Side-chain substitutions at the interface between a nanobody and an ABM domain-containing protein

The starting design was a nanobody of 122 residues that lay against helices and loops of its target, an ABM domain-containing protein. It made most of its contacts through CDR3, with support from the other two CDRs and the framework.

Target sequence: MGVVMTQPFILVASYPVKPNKLDEIQDRCQSIAALVESNEPQLLAFHFYFDEAGGRLGVIQVHPDAASMERHMEVIAEHLATAWDWLDDEGGEQHWFGTPPDVLTHYAVEHGETVDAFAAHVAGFTRSQASLVG

Starting binder sequence: QVQLQESGGGLVQPGGSLRLSCSASGSDFIFDDMGWYRQALGKQRELVANIRSDGKTYYIDSVKGRFTISRDNAKNMVYLQMNSLKPEDTAVYFCNAILKLGKGTLLVAIYWGQGTQVTVSS

Backbone model:
Amino acid sequence: MGVVMTQPFILVASYPVKPNKLDEIQDRCQSIAALVESNEPQLLAFHFYFDEAGGRLGVIQVHPDAASMERHMEVIAEHLATAWDWLDDEGGEQHWFGTPPDVLTHYAVEHGETVDAFAAHVAGFTRSQASLVG
Amino acid sequence: QVQLQESGGGLVQPGGSLRLSCSASGSDFIFDDMGWYRQALGKQRELVANIRSDGKTYYIDSVKGRFTISRDNAKNMVYLQMNSLKPEDTAVYFCNAILKLGKGTLLVAIYWGQGTQVTVSS
């Protein structure tokens, strides 16, 4: 059995949910997940979690590469326009694992923003599963 | 839906000139950044030039003095004037636009055109 070397690009983010919007979490997250699933067949994993004690929505995305993240940003752009109706971006947190797309790095430099990334992969694996008939 | 469409590519002799244009349709946004990337056969896509909504520009060293980027915010257009073209400039050129969406986190929408071929050969 050979070793499969894979360096996925991973985004972990979380946002406070507005207190008067807690009952909207399920429907909004299901809508976003359905859009992502149907438009991004290359995406390895996409999950929302909710921290009830802290009132925070978490999202984890596992991409095969940075180009997949670029595609995701294009796909989700219109939904993000309404995200601030129920999420608080000023309380948001983002952690990037892998080298961000060059276009994002350049944008950040030109605008004096910081890309907080764990760019250097050290070790790990992504398990490949054989699909019966796919 | 935002769509970027390039035009102006073609075949030109070394030392010649081309002017690339890109229009953005499907929104009335003034993008924070518009720019041009290129991808030569077998190579990674690389930045060529970028221009901010306030007109500030950036160029990679290999094109400085030969290429000029400009934009028309009212028409959602970006242009790349390419002079003194060299065979090394041969690539597919992609229009790019970026809109900032986040206020507390770095979150942007990134849009790409389908590309226009530029070929510099004798």

Residues are numbered sequentially along each chain, not by an antibody scheme. Within CDR3, L101 and L107 lay by the target loop carrying L80 and W84, while I98, L106, V108 and I110 covered a target surface that included M73, V103 and Y107. Binder K100 formed a salt bridge with target E113. All structures and binding changes described here are the predictions of a computational model, and none was observed experimentally. Each variant was made from the best design so far, and its substitutions were carried forward only if it improved on that design.

The first variant, N96V, left the predicted interaction with the target about as it was. Both asparagine and valine at this CDR3 position only grazed target V103, so the more hydrophobic side chain probably had little surface to bury.

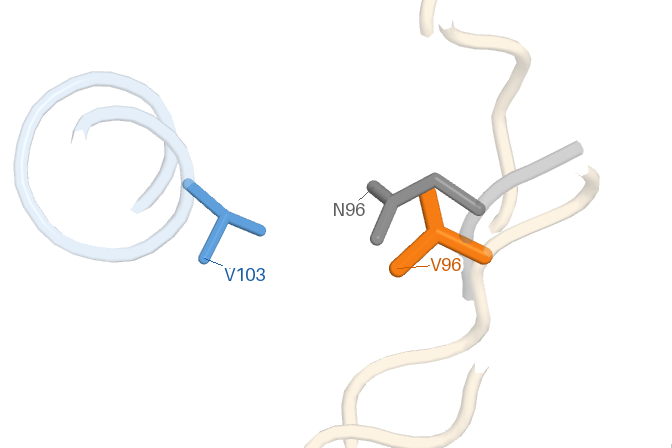
Binder substitution N96V beside target V103, with the old side chain in gray, the new one in orange and the target in blue. These views use one predicted model apiece and draw its polar contacts as dashes; only those that persist from model to model count as bonds in the text.

Introducing R52A in CDR2 and L106I in CDR3 kept the binder's predicted affinity about level. Alanine lost the arginine's hydrogen bond to the backbone of target E110. Isoleucine retained the contacts with target L104, Y107 and V115, adding one with A108 and a backbone hydrogen bond to Q94. Loss and gain may have cancelled, or both may have been minor.

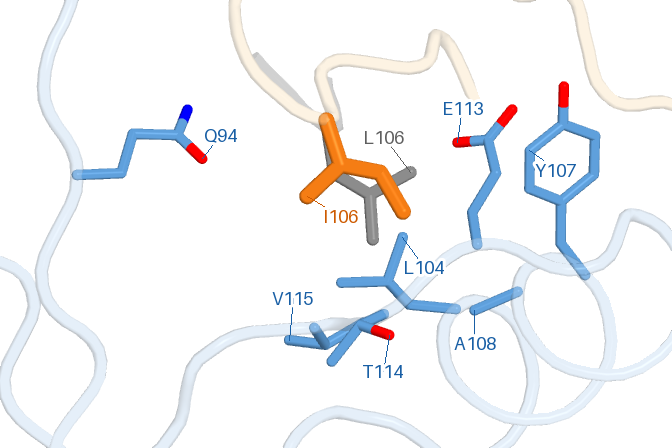
Binder substitution L106I among target Q94, L104, Y107, A108 and V115.

In the presence of T105S and I110L, modelled binding appeared unaffected. Serine gave up the threonine's contact with target G92, while leucine kept target M73 and V103 and also reached E70 and E74. This wider reach brought no net benefit to the pair.

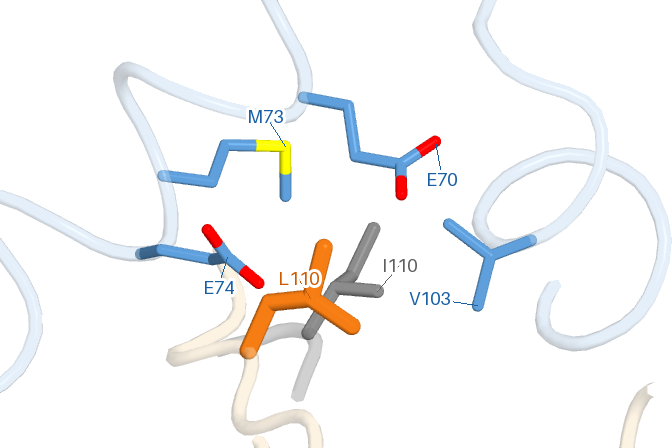
Binder substitution I110L with target E70, M73, E74 and V103.

Combining R52Y with L107P made little difference to the computed interaction. Tyrosine rested against target E110 in place of the arginine's hydrogen bond, and proline stayed on target W84 while losing L80. A compact nonpolar residue against W84 thus seemed sufficient at binder position 107.

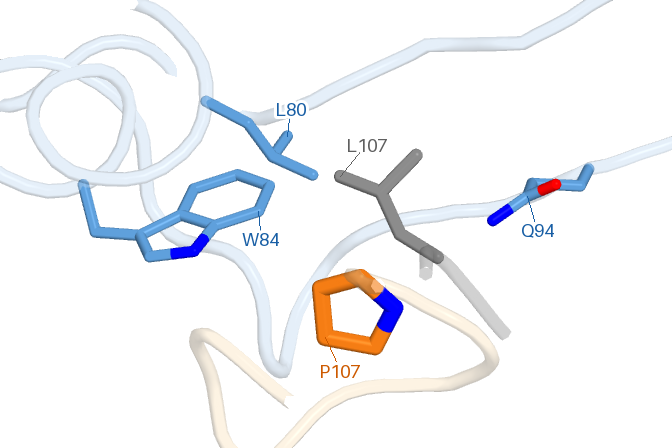
Binder substitution L107P with target L80, W84 and Q94.

Introducing I110R lowered the predicted affinity sharply. Arginine formed a salt bridge with target E70 but lost the isoleucine's contact with M73, and binder framework residues Y37 and L47 came away from target V103 and H106. The ion pair apparently could not compensate for placing a long, charged side chain on a hydrophobic patch.

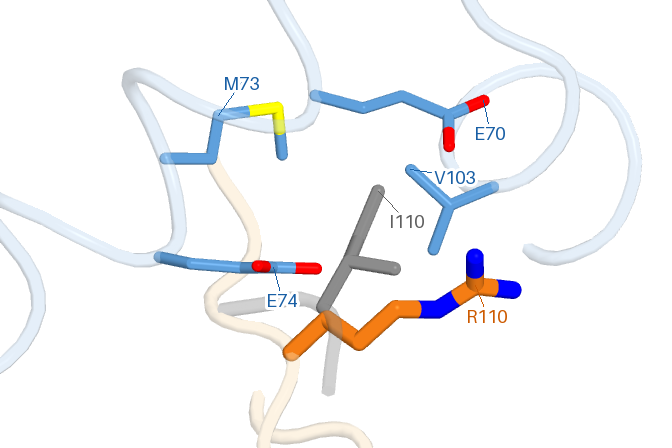
Binder substitution I110R with target E70, M73, E74 and V103.

With K100H present, predicted binding appeared unchanged. The lysine's salt bridge to target E113 gave way to a histidine that lay against target Y107 and hydrogen-bonded to it, suggesting that the salt bridge was replaceable.

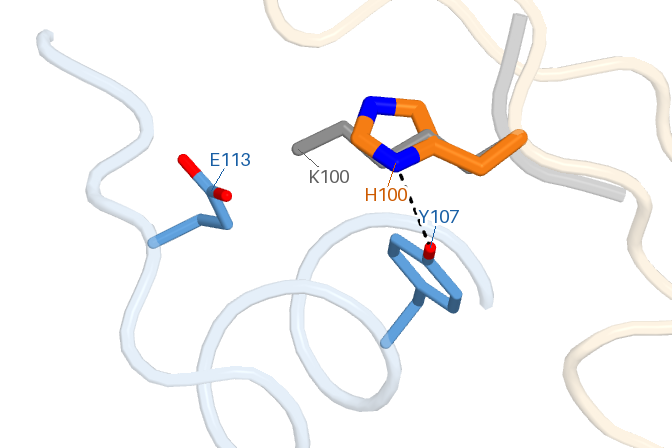
Binder substitution K100H with target Y107 and E113.

The pair A109K and I110M weakened the modelled interaction. Lysine settled against target A77, which alanine had scarcely reached, and methionine kept target M73 and V103 while adding E70. Elsewhere, binder K103 lost its backbone hydrogen bond to target D89. The local contacts did not explain the decline, and neither substitution could be singled out.

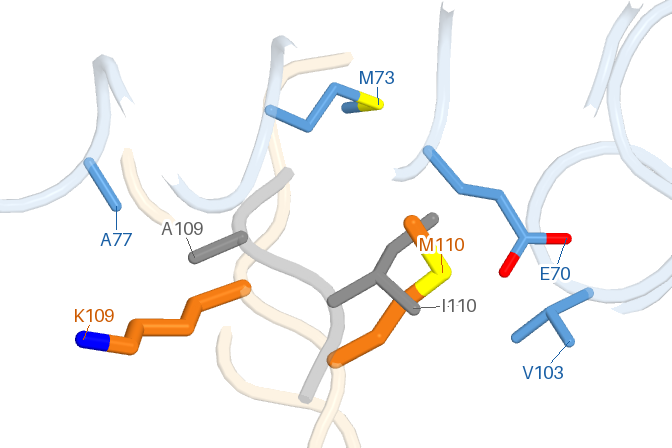
Binder substitutions A109K and I110M with target E70, M73, A77 and V103.

Introducing G102L into CDR3 raised the predicted affinity, and this variant became the best design so far. Glycine had only brushed target W84 and D89, whereas leucine lay against Y15, L87 and D89. The neighboring contacts shifted, with binder L101 and K103 losing their backbone hydrogen bonds to the target. Burying a hydrophobic side chain against previously unused Y15 and L87 probably outweighed those losses.

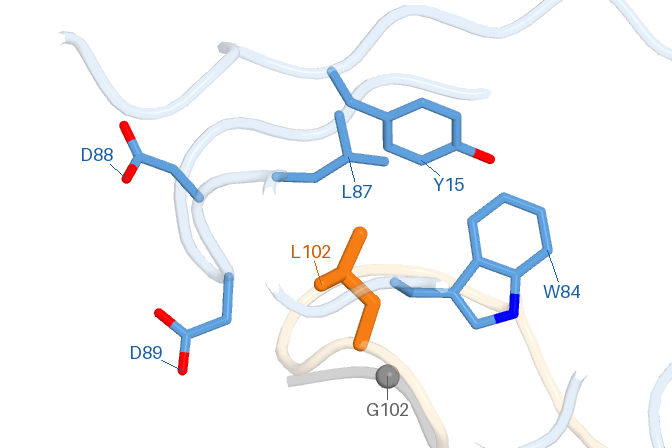
Binder substitution G102L with target Y15, W84, L87 and D89.

In the presence of K103E and T105S, computed binding appeared enhanced, and both were carried forward alongside G102L. Glutamate stayed against target D89 but lost the salt bridge that lysine had by then formed with E90, hardly an obvious advantage beside an acidic loop. Serine kept a contact with target Y15, and both it and binder L106 gained backbone hydrogen bonds to target Q94. Framework R45 also paired with target D102. A better-seated CDR3 backbone may explain the gain, although neither substitution was tested alone.

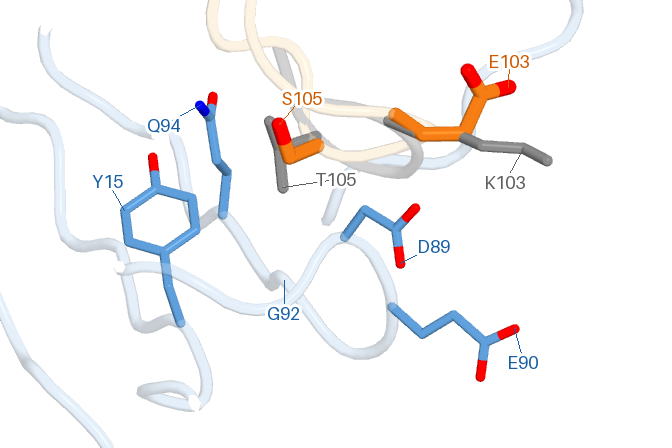
Binder substitutions K103E and T105S with target Y15, D89, E90, G92 and Q94.

The effect of L101I with L107E was to weaken the predicted interaction. Isoleucine preserved the contacts with target A81 and W84 and added I76, while glutamate left W84 to hydrogen-bond with target Q61. Exchanging nonpolar packing on the tryptophan for a charged group seemed the likelier cost.

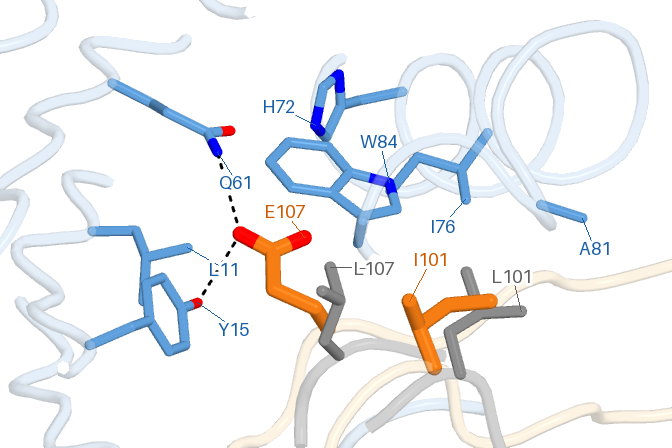
Binder substitutions L101I and L107E with target Q61, I76, A81 and W84.

Introducing Y111I preserved the expected affinity without improving it. Isoleucine still lay against target A77 but could not reproduce the tyrosine's hydrogen bond to that residue's backbone. Either the bond mattered little, or new contacts elsewhere, such as those of binder D32 with target Y107, made up for it.

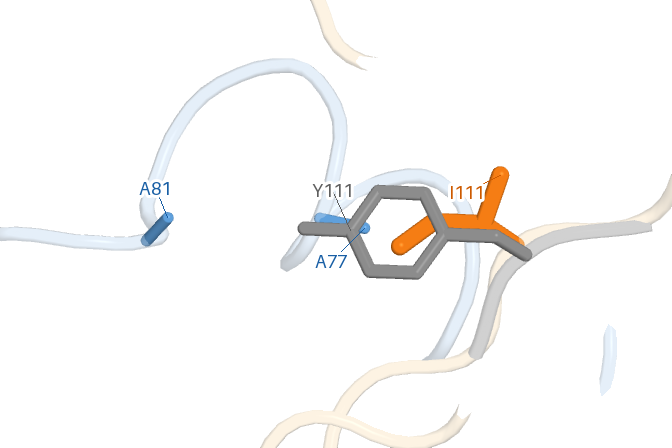
Binder substitution Y111I with target A77 and A81.

With L101Y and L107Y in place, modelled binding appeared diminished. Both tyrosines touched target W84, and the one at binder position 107 extended to target L11, M69 and H72, hydrogen-bonding to the histidine. However, binder L102 lost target L87, and binder L106 lost its backbone bond to Q94. The larger rings may have displaced the loop from its earlier seat.

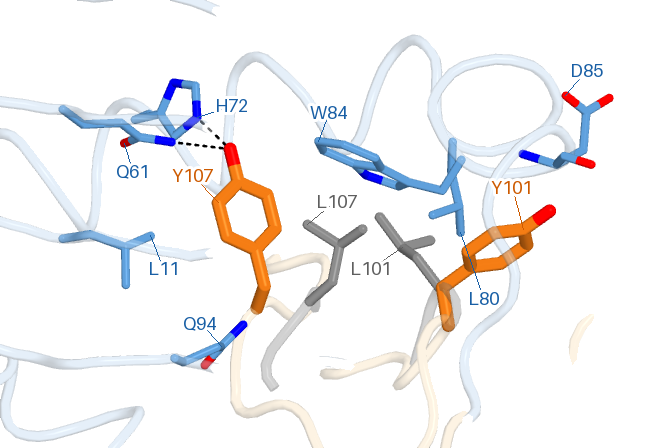
Binder substitutions L101Y and L107Y with target L11, H72, L80 and W84.

Together, S105A and L107T weakened the computed interaction. Alanine lay along target G92, E93 and Q94, without the serine's Y15 contact or backbone bond to Q94. Threonine hydrogen-bonded to target Y15 and Q94 but left W84. Once again, new polar contacts at binder position 107 seemed a poor exchange for packing on the tryptophan, though S105A may have shared the cost.

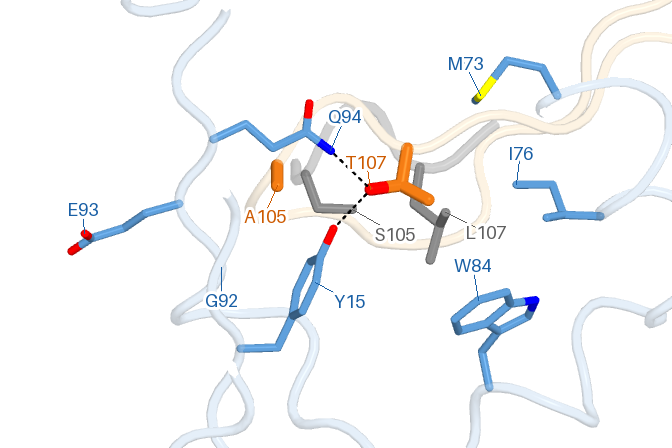
Binder substitutions S105A and L107T with target Y15, W84, G92, E93 and Q94.

Introducing V108L and I110L raised the predicted affinity, and both joined the best design so far. Binder L108 spanned target Y107 and M73, where valine had reached only Y107. Binder L110 kept the isoleucine's contacts and added a hydrogen bond between its backbone and that of target M73, and the salt bridge from binder K100 to target E113 returned. I110L had been neutral in an earlier pairing, so fuller packing at position 108 is a plausible cause, but the background had also changed.

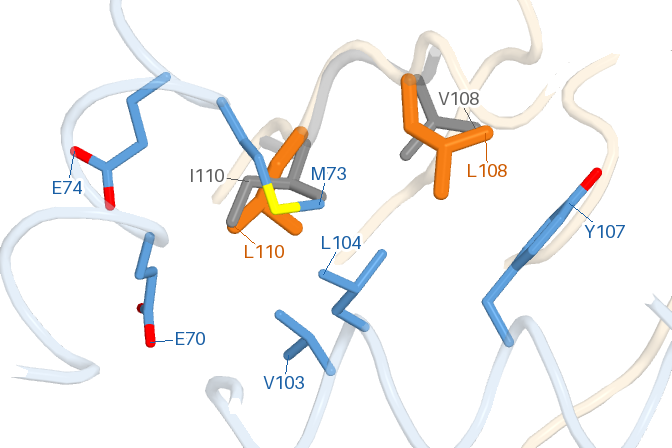
Binder substitutions V108L and I110L with target E70, M73, E74, V103 and Y107.

In the presence of L101V and L106F, predicted binding appeared unaffected. Valine held on to target A81 and W84 and added I76. Phenylalanine retained the leucine's contacts, including the backbone bond to target Q94, and also reached L104, A108 and V115. The site seemed to have room for a ring, although the pair gained nothing from the extra contact.

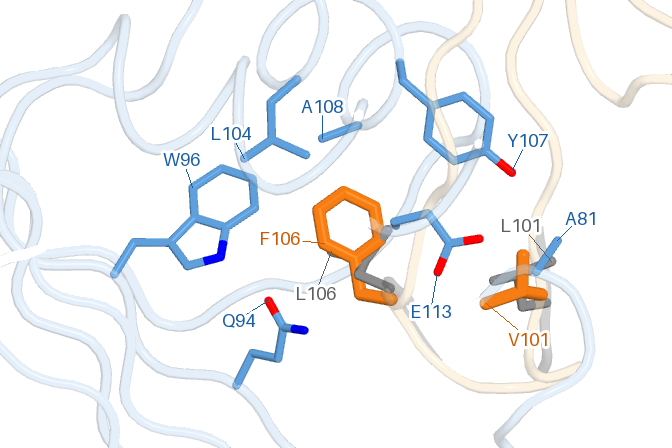
Binder substitutions L101V and L106F with target A81, Q94, W96, L104, Y107 and A108.

The combination of S105L and L110Y greatly weakened the modelled interaction. Leucine at position 105 kept target Y15 and added G92. Tyrosine remained on target M73 and V103 but lost E70, E74 and the backbone bond to M73. These losses pointed to a poor fit for the bulky ring, though its effect was not isolated.

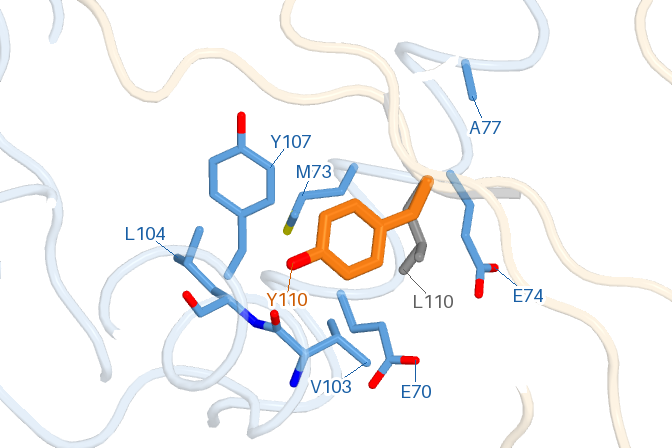
Binder substitution L110Y with target E70, M73, E74 and V103.

Introducing L106I and A109K lowered the computed affinity steeply. Isoleucine lost the backbone bond to target Q94 and the packing against Q94, W96, Y107 and E113, lying instead on L104, A108 and V115. Lysine stayed on target A77 and gained a salt bridge with E78. L106I had been tolerated earlier, when it made the Q94 bond, whereas both variants containing A109K fared poorly. The lysine, the lost bond or both may therefore have been responsible.

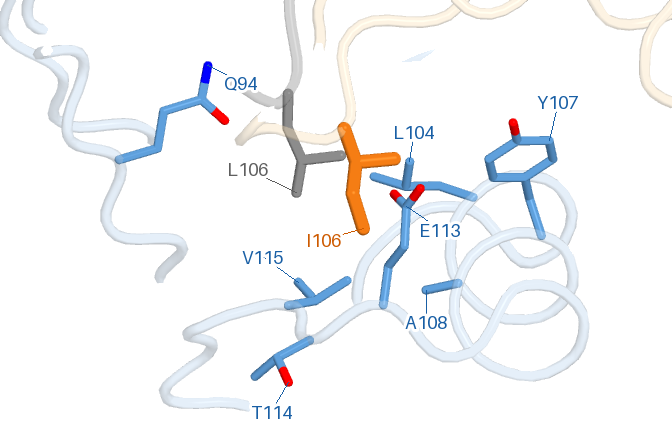
Binder substitution L106I with target Q94, L104, Y107, A108, E113 and V115.

With R52F and K100L present, predicted binding appeared much the same. Phenylalanine lay against target E110 and H111 without the arginine's hydrogen bond, and leucine gave up the salt bridge to E113 while only skimming target Y107. Binder N50 gained a hydrogen bond to target E110. As before, neither of the original polar contacts seemed essential.

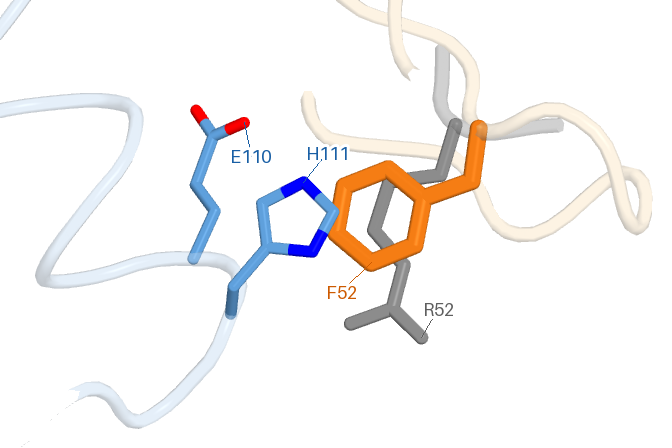
Binder substitution R52F with target E110 and H111.

The best design overall carried G102L, K103E, T105S, V108L and I110L, all within CDR3. It was predicted to bind far better than the starting design, and its interface was modelled with confidence.

Final binder sequence: QVQLQESGGGLVQPGGSLRLSCSASGSDFIFDDMGWYRQALGKQRELVANIRSDGKTYYIDSVKGRFTISRDNAKNMVYLQMNSLKPEDTAVYFCNAILKLLEGSLLLALYWGQGTQVTVSS

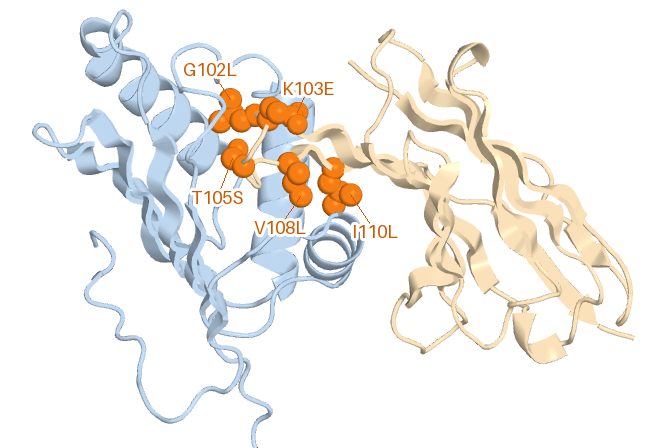
The whole final complex, with the target in pale blue, the binder in pale orange and the side chains that differ from the start as orange spheres.

Taken together, the predictions favored a binder whose CDR3 lays medium-sized hydrophobic side chains along the target. The clearest case was leucine at binder position 102, against target Y15, W84 and L87. Leucines at 108 and 110 were favored as a pair over target M73, V103 and Y107, and nonpolar, nonaromatic residues at 101 and 107 suited target W84. Glutamate at 103 with serine at 105 was also favored, while position 106 accepted leucine or phenylalanine with its backbone bonded to target Q94. Binder positions 52, 96, 100 and 111 tolerated the replacements tried.

The predictions disfavored arginine at binder position 110 and, on the evidence of paired substitutions only, tyrosine or methionine there, lysine at 109, tyrosine at 101, and polar or bulky residues at 107. New salt bridges and side-chain hydrogen bonds repeatedly failed to rescue such variants, so the modelled preference was for adding well-fitted nonpolar packing while preserving the backbone bonds to target Q94 and M73.